The target was a DUF1330 domain-containing protein from Alphaproteobacteria.

Target sequence: MAAYIIVDLDIKDAGTFERYRQEVPALIRKHGGEYLVRGGAVRVYEGAWQPKRVVLFRFPSMRAIDDFMNDPAYAELKALRHAIADTDLVAVEGV

Starting minibinder sequence: NELMGRPDKDLTPAQRKELIREIYNEAYRRLYDAAESHEDVDIIDAYLDQVFAYMKANKGKSVQERHRAVQAILRGFERQLAAHRRRMAALARQ

Structure prediction before any mutation:
């Protein structure tokens, strides 16, 4: 079953984030992922969540997401993102 | 930022570093704050690439000159986005 990563991303240092922006797409593709949303407009209909920038990825499975998240090649990029961005990130299995 | 208008000789290394960070953050914010659709994001990525390529190639220029150049890139983005939206609005009337 396809699975999805949903990200709410608030970048505090765009200069430092550039390496992440340039390098992560190849790593996403390596694990069969693709962008479905890359920060398009957000309309809040209800609830307290006020997203800054929403990114949505589709992967072939929850295992593919686990493999991406645990890929040694991602470790440094993940740490970089944690250092200069506020992120909420979840994985969810689709239908 | 008031320091953004000063010549490099009047800036400490720390001030210069912070102003450069501000140039990148301003460009990022102005580009992504404009996003209304997926196609906008592709245009945004292209202009981010242009901003970063310029800044990387011109490290020897003053902060003021680099800021001015980035502002010109952002004005080009705004013109392209406005033209795109006029085109889409015209198509929606058909």
């Amino acid at each position: 079953m396809a699975a999805y990563i949903i990200v709410d991303l608030d970048i505090k240092d765009a200069g430092t984030f550039e390496r992440y922006r340039q390098e992560v797409p190849a790593l996403i593709r390596k694990h069969g992922g693709e962008y479905l949303v890359r920060g398009g407009a957000v309309r809040v209909y209800e609830g307290a969540w006020q997203p800054k920038r929403v990114v949505l990825f589709r992967f072939p499975s929850m295992r593919a997401i686990d493999d991406f998240m645990n890929d040694p090649a991602y470790a440094e990029l993940k740490a970089l993102r944690h250092a200069i961005a506020d992120t909420d990130l979840v994985a969810v299995e689709g239908v | 930022n008031e320091l953004m208008g000063r010549p490099d000789k009047d800036l400490t290394p720390a001030q210069r570093k912070e102003l450069i960070r501000e140039i990148y953050n301003e460009a990022y914010r102005r580009l992504y704050d404009a996003a209304e659709s997926h196609e906008d994001v592709d245009i945004i990525d292209a202009y981010l690439d242009q901003v970063f390529a310029y800044m990387k190639a011109n490290k020897g220029k003053s902060v003021q000159e680099r800021h001015r150049a980035v502002q010109a890139i952002l004005r080009g983005f705004e013109r392209q986005l406005a033209a795109h939206r006029r085109r889409m609005a015209a198509l929606a009337r058909q």

All structures were computed rather than measured, as was every verdict on whether a change strengthened, weakened or maintained binding.

## Candidate 1

The binder changes Ala35Pro, Val51Ile and Phe52Met were predicted to be very harmful relative to the starting design, which served as the reference. Binder Phe52 had rested against target Gly15 and Glu18, while Ala35 only grazed the target and Val51 made no lasting contact. The candidate could not be placed reliably, so its new contacts were unknown.

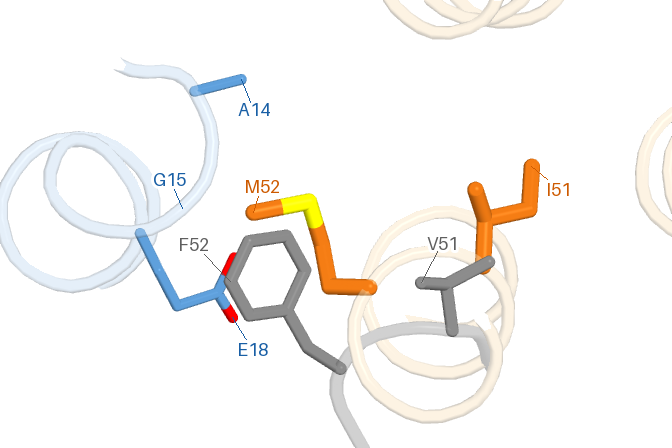
Phe52Met and Val51Ile near target Ala14, Gly15 and Glu18, with old side chains gray, new ones orange and target residues blue. Here and below, any dashes link polar atoms that lie close in one sampled model; some don't hold up in repeat predictions, and the text doesn't count them.

## Candidate 2

With Asn25His, Ala35Val and Glu36Asp, the binder came out far behind in the prediction. Asn25, on its first helix, had hydrogen-bonded to the backbone of target Lys12 and Ala14. A histidine ring may not reproduce that amide geometry, but no dependable complex emerged, and the two loop changes could also have contributed.

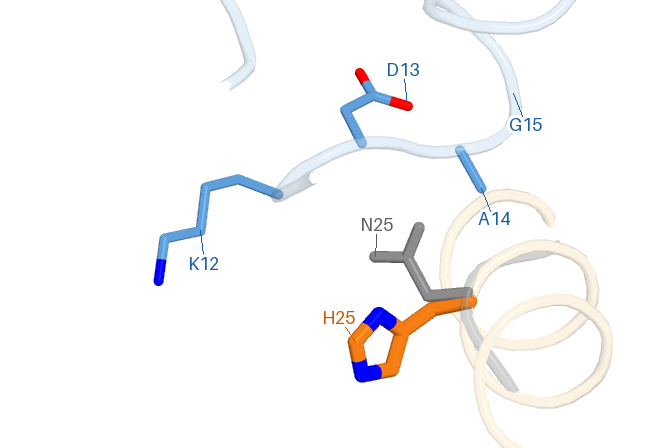
Asn25His, overlaid on the reference pose, beside target Lys12 and Ala14.

## Candidate 3

Ala35Leu, Val41Thr and Asp45Ala were predicted to destabilize the complex severely. On the binder's second helix, Val41 had leaned on target Arg38, and Asp45 had formed salt bridges with target Arg21 and Arg38. Alanine cannot pair with these positive charges, a plausible reason why no convincing binding mode was found.

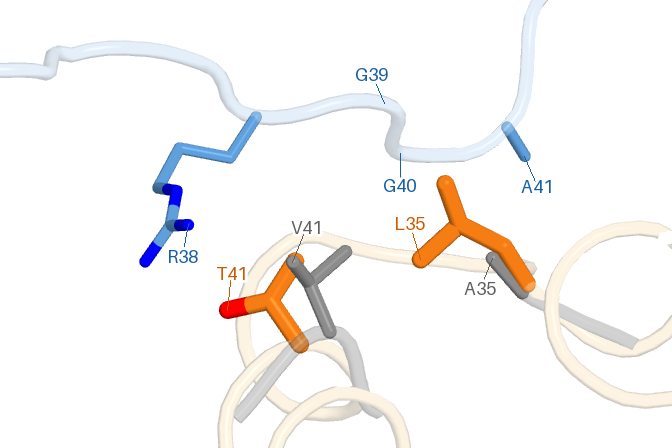
Ala35Leu and Val41Thr, overlaid on the reference pose, along target Arg38 through Ala41.

## Candidate 4

The combination of Arg21Tyr, Ala35Phe and Phe52Leu fell far behind in the prediction. The binder's own Arg21 had lain against target Asp13, and its Phe52 against target Gly15 and Glu18. Both contact residues were replaced while the loop gained a bulky ring, and the uncertain model could not separate these effects.

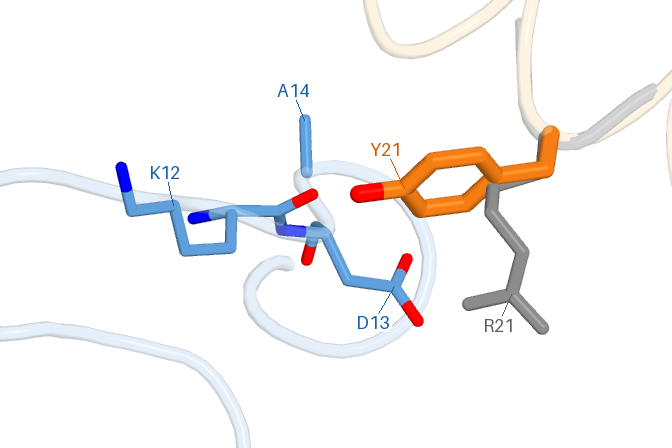
Binder Arg21Tyr, overlaid on the reference pose, near target Lys12, Asp13 and Ala14.

## Candidate 5

Asn25Phe, Tyr32Gln and Glu36Lys were predicted to be highly harmful. Phenylalanine cannot supply the side-chain hydrogen bonds that binder Asn25 made to the target backbone, and glutamine lacks the flat ring that binder Tyr32 offered target Arg53. Either loss might explain why the binder's position was unresolved.

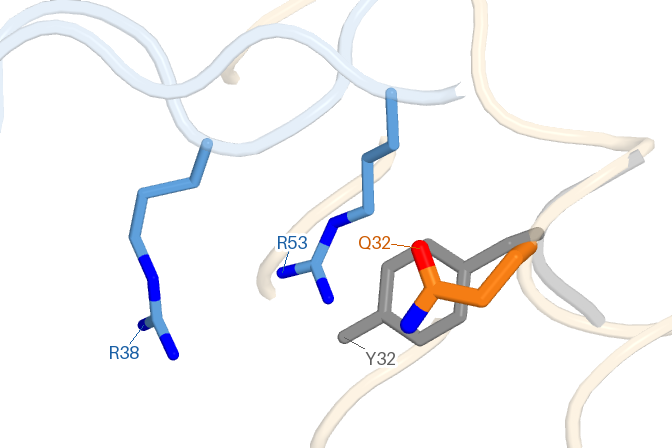
Tyr32Gln, overlaid on the reference pose, with target Arg38 and Arg53.

## Candidate 6

Introducing Tyr28Ser, Glu36Pro and Val41Tyr put the binder behind in the prediction. Its Tyr28 had nestled against target Ile11 and Ala14 and hydrogen-bonded to Arg53, whereas the small serine hardly reached the target. Binder Pro36 made only glancing contact. Binder Tyr41 lay against target Val37 and Arg38 and hydrogen-bonded to the latter's backbone, apparently too little to compensate.

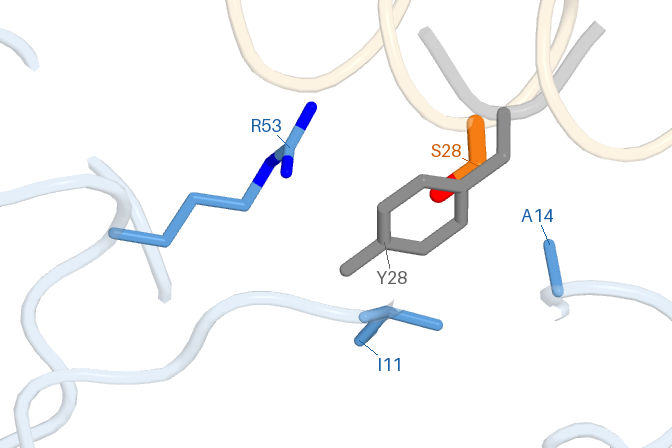
Tyr28Ser with target Ile11, Ala14 and Arg53.

## Candidate 7

A large destabilization was predicted for Tyr28Leu, Leu48Phe and Phe52Tyr. Leucine at binder position 28 kept hydrophobic character but lost the hydroxyl that could bond to target Arg53. The other changes enlarged side chains that had met target Arg21, Gly15 and Glu18. No trustworthy arrangement showed which mattered.

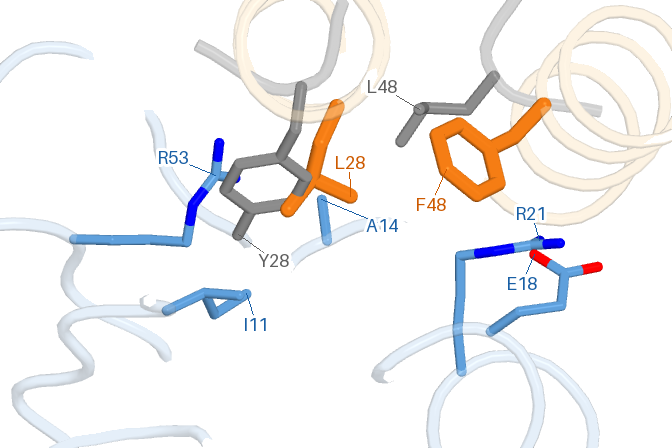
Tyr28Leu and Leu48Phe among target Ile11, Ala14, Glu18, Arg21 and Arg53.

## Candidate 8

Tyr28Met, Glu36Ala and Asp45Glu came out far behind in the prediction. Methionine removed the binder's ring beside target Ile11 and Ala14. Glutamate kept the charge facing target Arg21 and Arg38, although its extra length may have misplaced it. These remained inferences, because the modelled complex was unreliable.

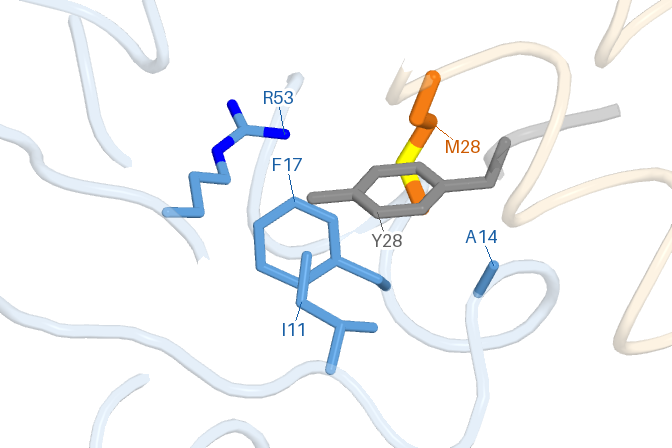
Tyr28Met near target Ile11, Ala14, Phe17 and Arg53.

## Candidate 9

Together, Asn25Asp, Leu48Trp and Phe52Ile were predicted to be very harmful. Binder Asp25 kept the hydrogen bond to target Ala14, lost that to Lys12, and brought a negative charge close to target Asp13, probably causing repulsion. Binder Ile52 reached target Glu18 but not Gly15.

Binder Trp48 kept leucine's contact with target Arg21, adding packing against Ala14 and a hydrogen bond to Glu18. Elsewhere, binder Tyr24 lost its packing with target Ala14, and binder Asp49 its hydrogen bond to target Gln22.

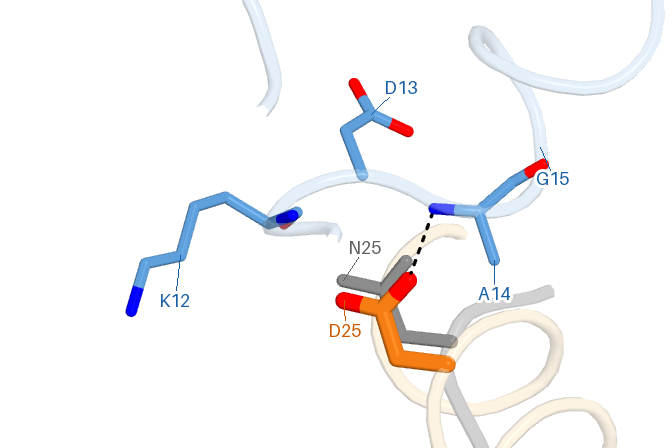
Asn25Asp beside target Lys12, Asp13 and Ala14.

## Candidate 10

Tyr24Leu, Val41Met and Gly76Glu were predicted to be helpful, and this candidate became the reference. Binder Met41 still lay against target Arg38 and now hydrogen-bonded to it through its own backbone, perhaps because the flexible, unbranched side chain allowed a better fit. Binder Leu24 only skimmed target Ala14 and Gly15, where tyrosine had packed, and Glu76, on the binder's third helix, made no persistent contact. No single change could be credited.

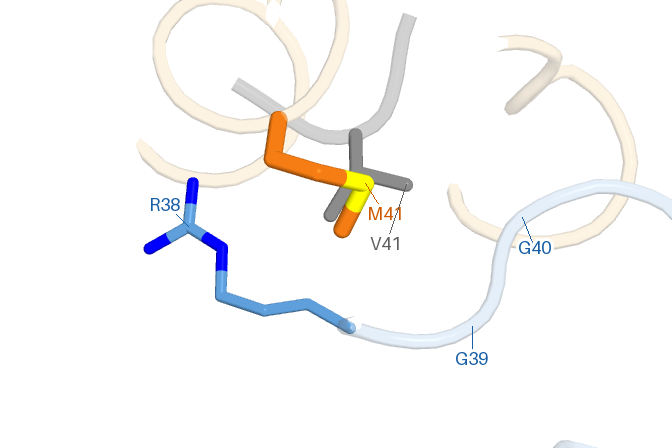
Val41Met with target Arg38, Gly39 and Gly40.

## Candidate 11

Against the new reference, Arg21His, Tyr32Gln and Leu48Tyr came out far behind in the prediction. In that reference, binder Arg21 hydrogen-bonded to the backbone of target Lys12, which the shorter histidine might not reach. Binder Tyr32 and Leu48 had rested on target Arg53 and Arg21, respectively. The replacements yielded no credible placement.

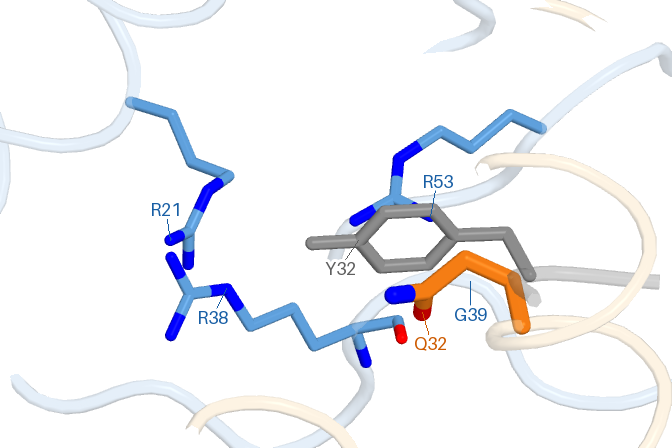
Tyr32Gln with target Arg21, Arg38, Gly39 and Arg53.

## Candidate 12

Ala35Phe, Glu36Leu and Phe52Leu were predicted to destabilize the complex greatly. In the reference, binder Ala35 sat against target Gly40 and shared a main-chain hydrogen bond with target Ala41. So close an approach may leave little room for phenylalanine. However, the binder also lost its Phe52 ring, and the new interface was too uncertain to interpret.

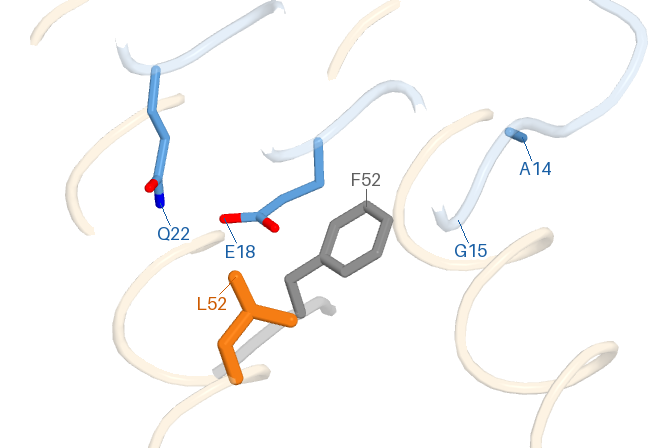
Phe52Leu near target Ala14, Gly15, Glu18 and Gln22.

## Candidate 13

Arg29Asp, Leu48Trp and Ser62Pro were predicted to stabilize the complex, and all three were carried into the reference. Binder Arg29 had lacked a steady partner, whereas the oppositely charged Asp29 formed a salt bridge with target Arg53. Binder Trp48 spread across target Ala14 and Arg21 and hydrogen-bonded to Glu18, which an indole can do and a leucine side chain cannot. Binder position 62, in a loop, had no lasting contact before or after.

The gain came despite lost contacts between binder Tyr28, Asp42 and Asp49 and target Phe17, Arg38 and Gln22, respectively. Trp48 had made the same contacts in candidate 9, suggesting that the accompanying changes decided the opposite outcomes.

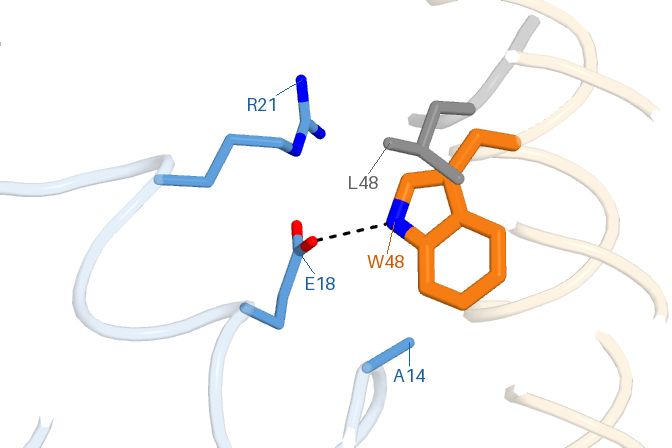
Leu48Trp with target Ala14, Glu18 and Arg21.

## Candidate 14

The prediction placed Asn25Tyr, Tyr28Val and Ser37Leu far behind the updated reference. The binder gave up the amide bonded to target Lys12 and Ala14, along with the ring lying against target Ile11, Ala14 and Arg53. These seemed likelier causes than the loss of its marginal Ser37 contacts, although no well-defined complex was available to check.

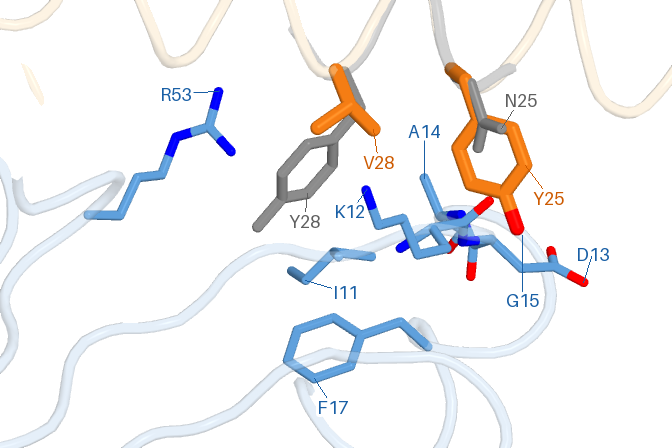
Asn25Tyr and Tyr28Val, overlaid on the reference pose, near target Ile11, Lys12, Ala14 and Arg53.

## Candidate 15

Tyr28His, Ala35Pro and Ser37Asp were predicted to be harmful. Binder His28 packed against target Ala14 but no longer Ile11 or Arg53, and binder Asp33 lost its salt bridge to that arginine. Binder Asp37 made no steady contact. Binder Pro35 kept target Gly39 and added Gly40 and a main-chain hydrogen bond with Ala41, while binder Trp48 gained packing against target Glu18. The losses around target Arg53 may have outweighed these gains.

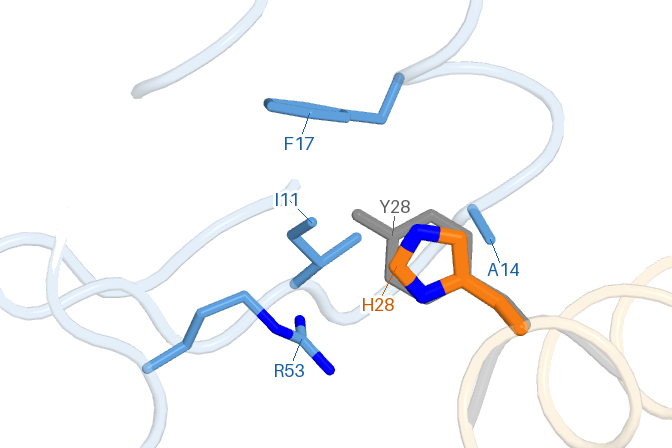
Tyr28His among target Ile11, Ala14, Phe17 and Arg53.

## Candidate 16

The loop changes Ala35Thr, Glu36Ile and Ser37Leu came out behind in the prediction. Binder Ala35 had fitted against target Gly39, but threonine merely brushed that region. Binder Ile36 only grazed target Ala41, and binder Leu37 found no regular partner. Larger side chains probably gained little from this glycine-rich stretch, which offers mostly backbone.

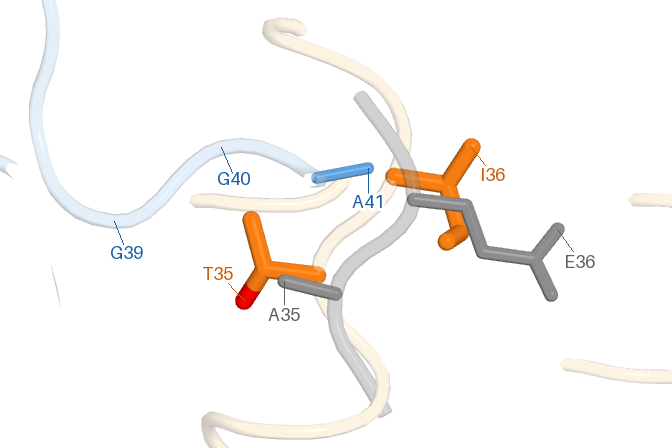
Ala35Thr and Glu36Ile beside target Gly39, Gly40 and Ala41.

## What the target wants from a binder

Candidate 13 was the best design and came out far ahead of the start in the prediction, with a confidently modelled interface. It carried Tyr24Leu, Arg29Asp, Val41Met, Leu48Trp, Ser62Pro and Gly76Glu.

Final sequence: NELMGRPDKDLTPAQRKELIREILNEAYDRLYDAAESHEDMDIIDAYWDQVFAYMKANKGKPVQERHRAVQAILREFERQLAAHRRRMAALARQ

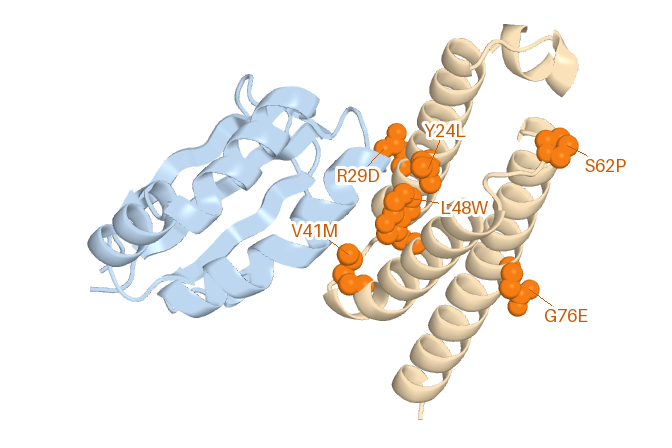
The whole final complex, with the target pale blue, the binder pale orange and the side chains that differ from the start as orange spheres.

Because changes always came in groups, preferences at single positions were inferred. On the binder's first helix, the predictions favored Arg21 and the neutral amide of Asn25 for hydrogen bonds to the target's loop backbone. They also favored tyrosines at 28 and 32 and aspartates at 29 and 33, surrounding target Arg53 with rings and negative charge.

On the binder's second helix, they favored Met41 against target Arg38, Asp45 paired with target Arg21 and Arg38, and Asp49 paired with target Arg21 despite the nearby target Glu18. The broad aromatic side chains of binder Trp48 and Phe52 suited the surface around target Ala14, Gly15 and Glu18.

The predictions favored keeping alanine at binder loop position 35. Every candidate that replaced it, or binder Asn25, Tyr28, Tyr32, Asp45 or Phe52, fell behind. The likely features to avoid were bulk facing target Gly39 and Gly40, negative charge beside target Asp13, and the loss of rings or acids that engaged the target's arginines.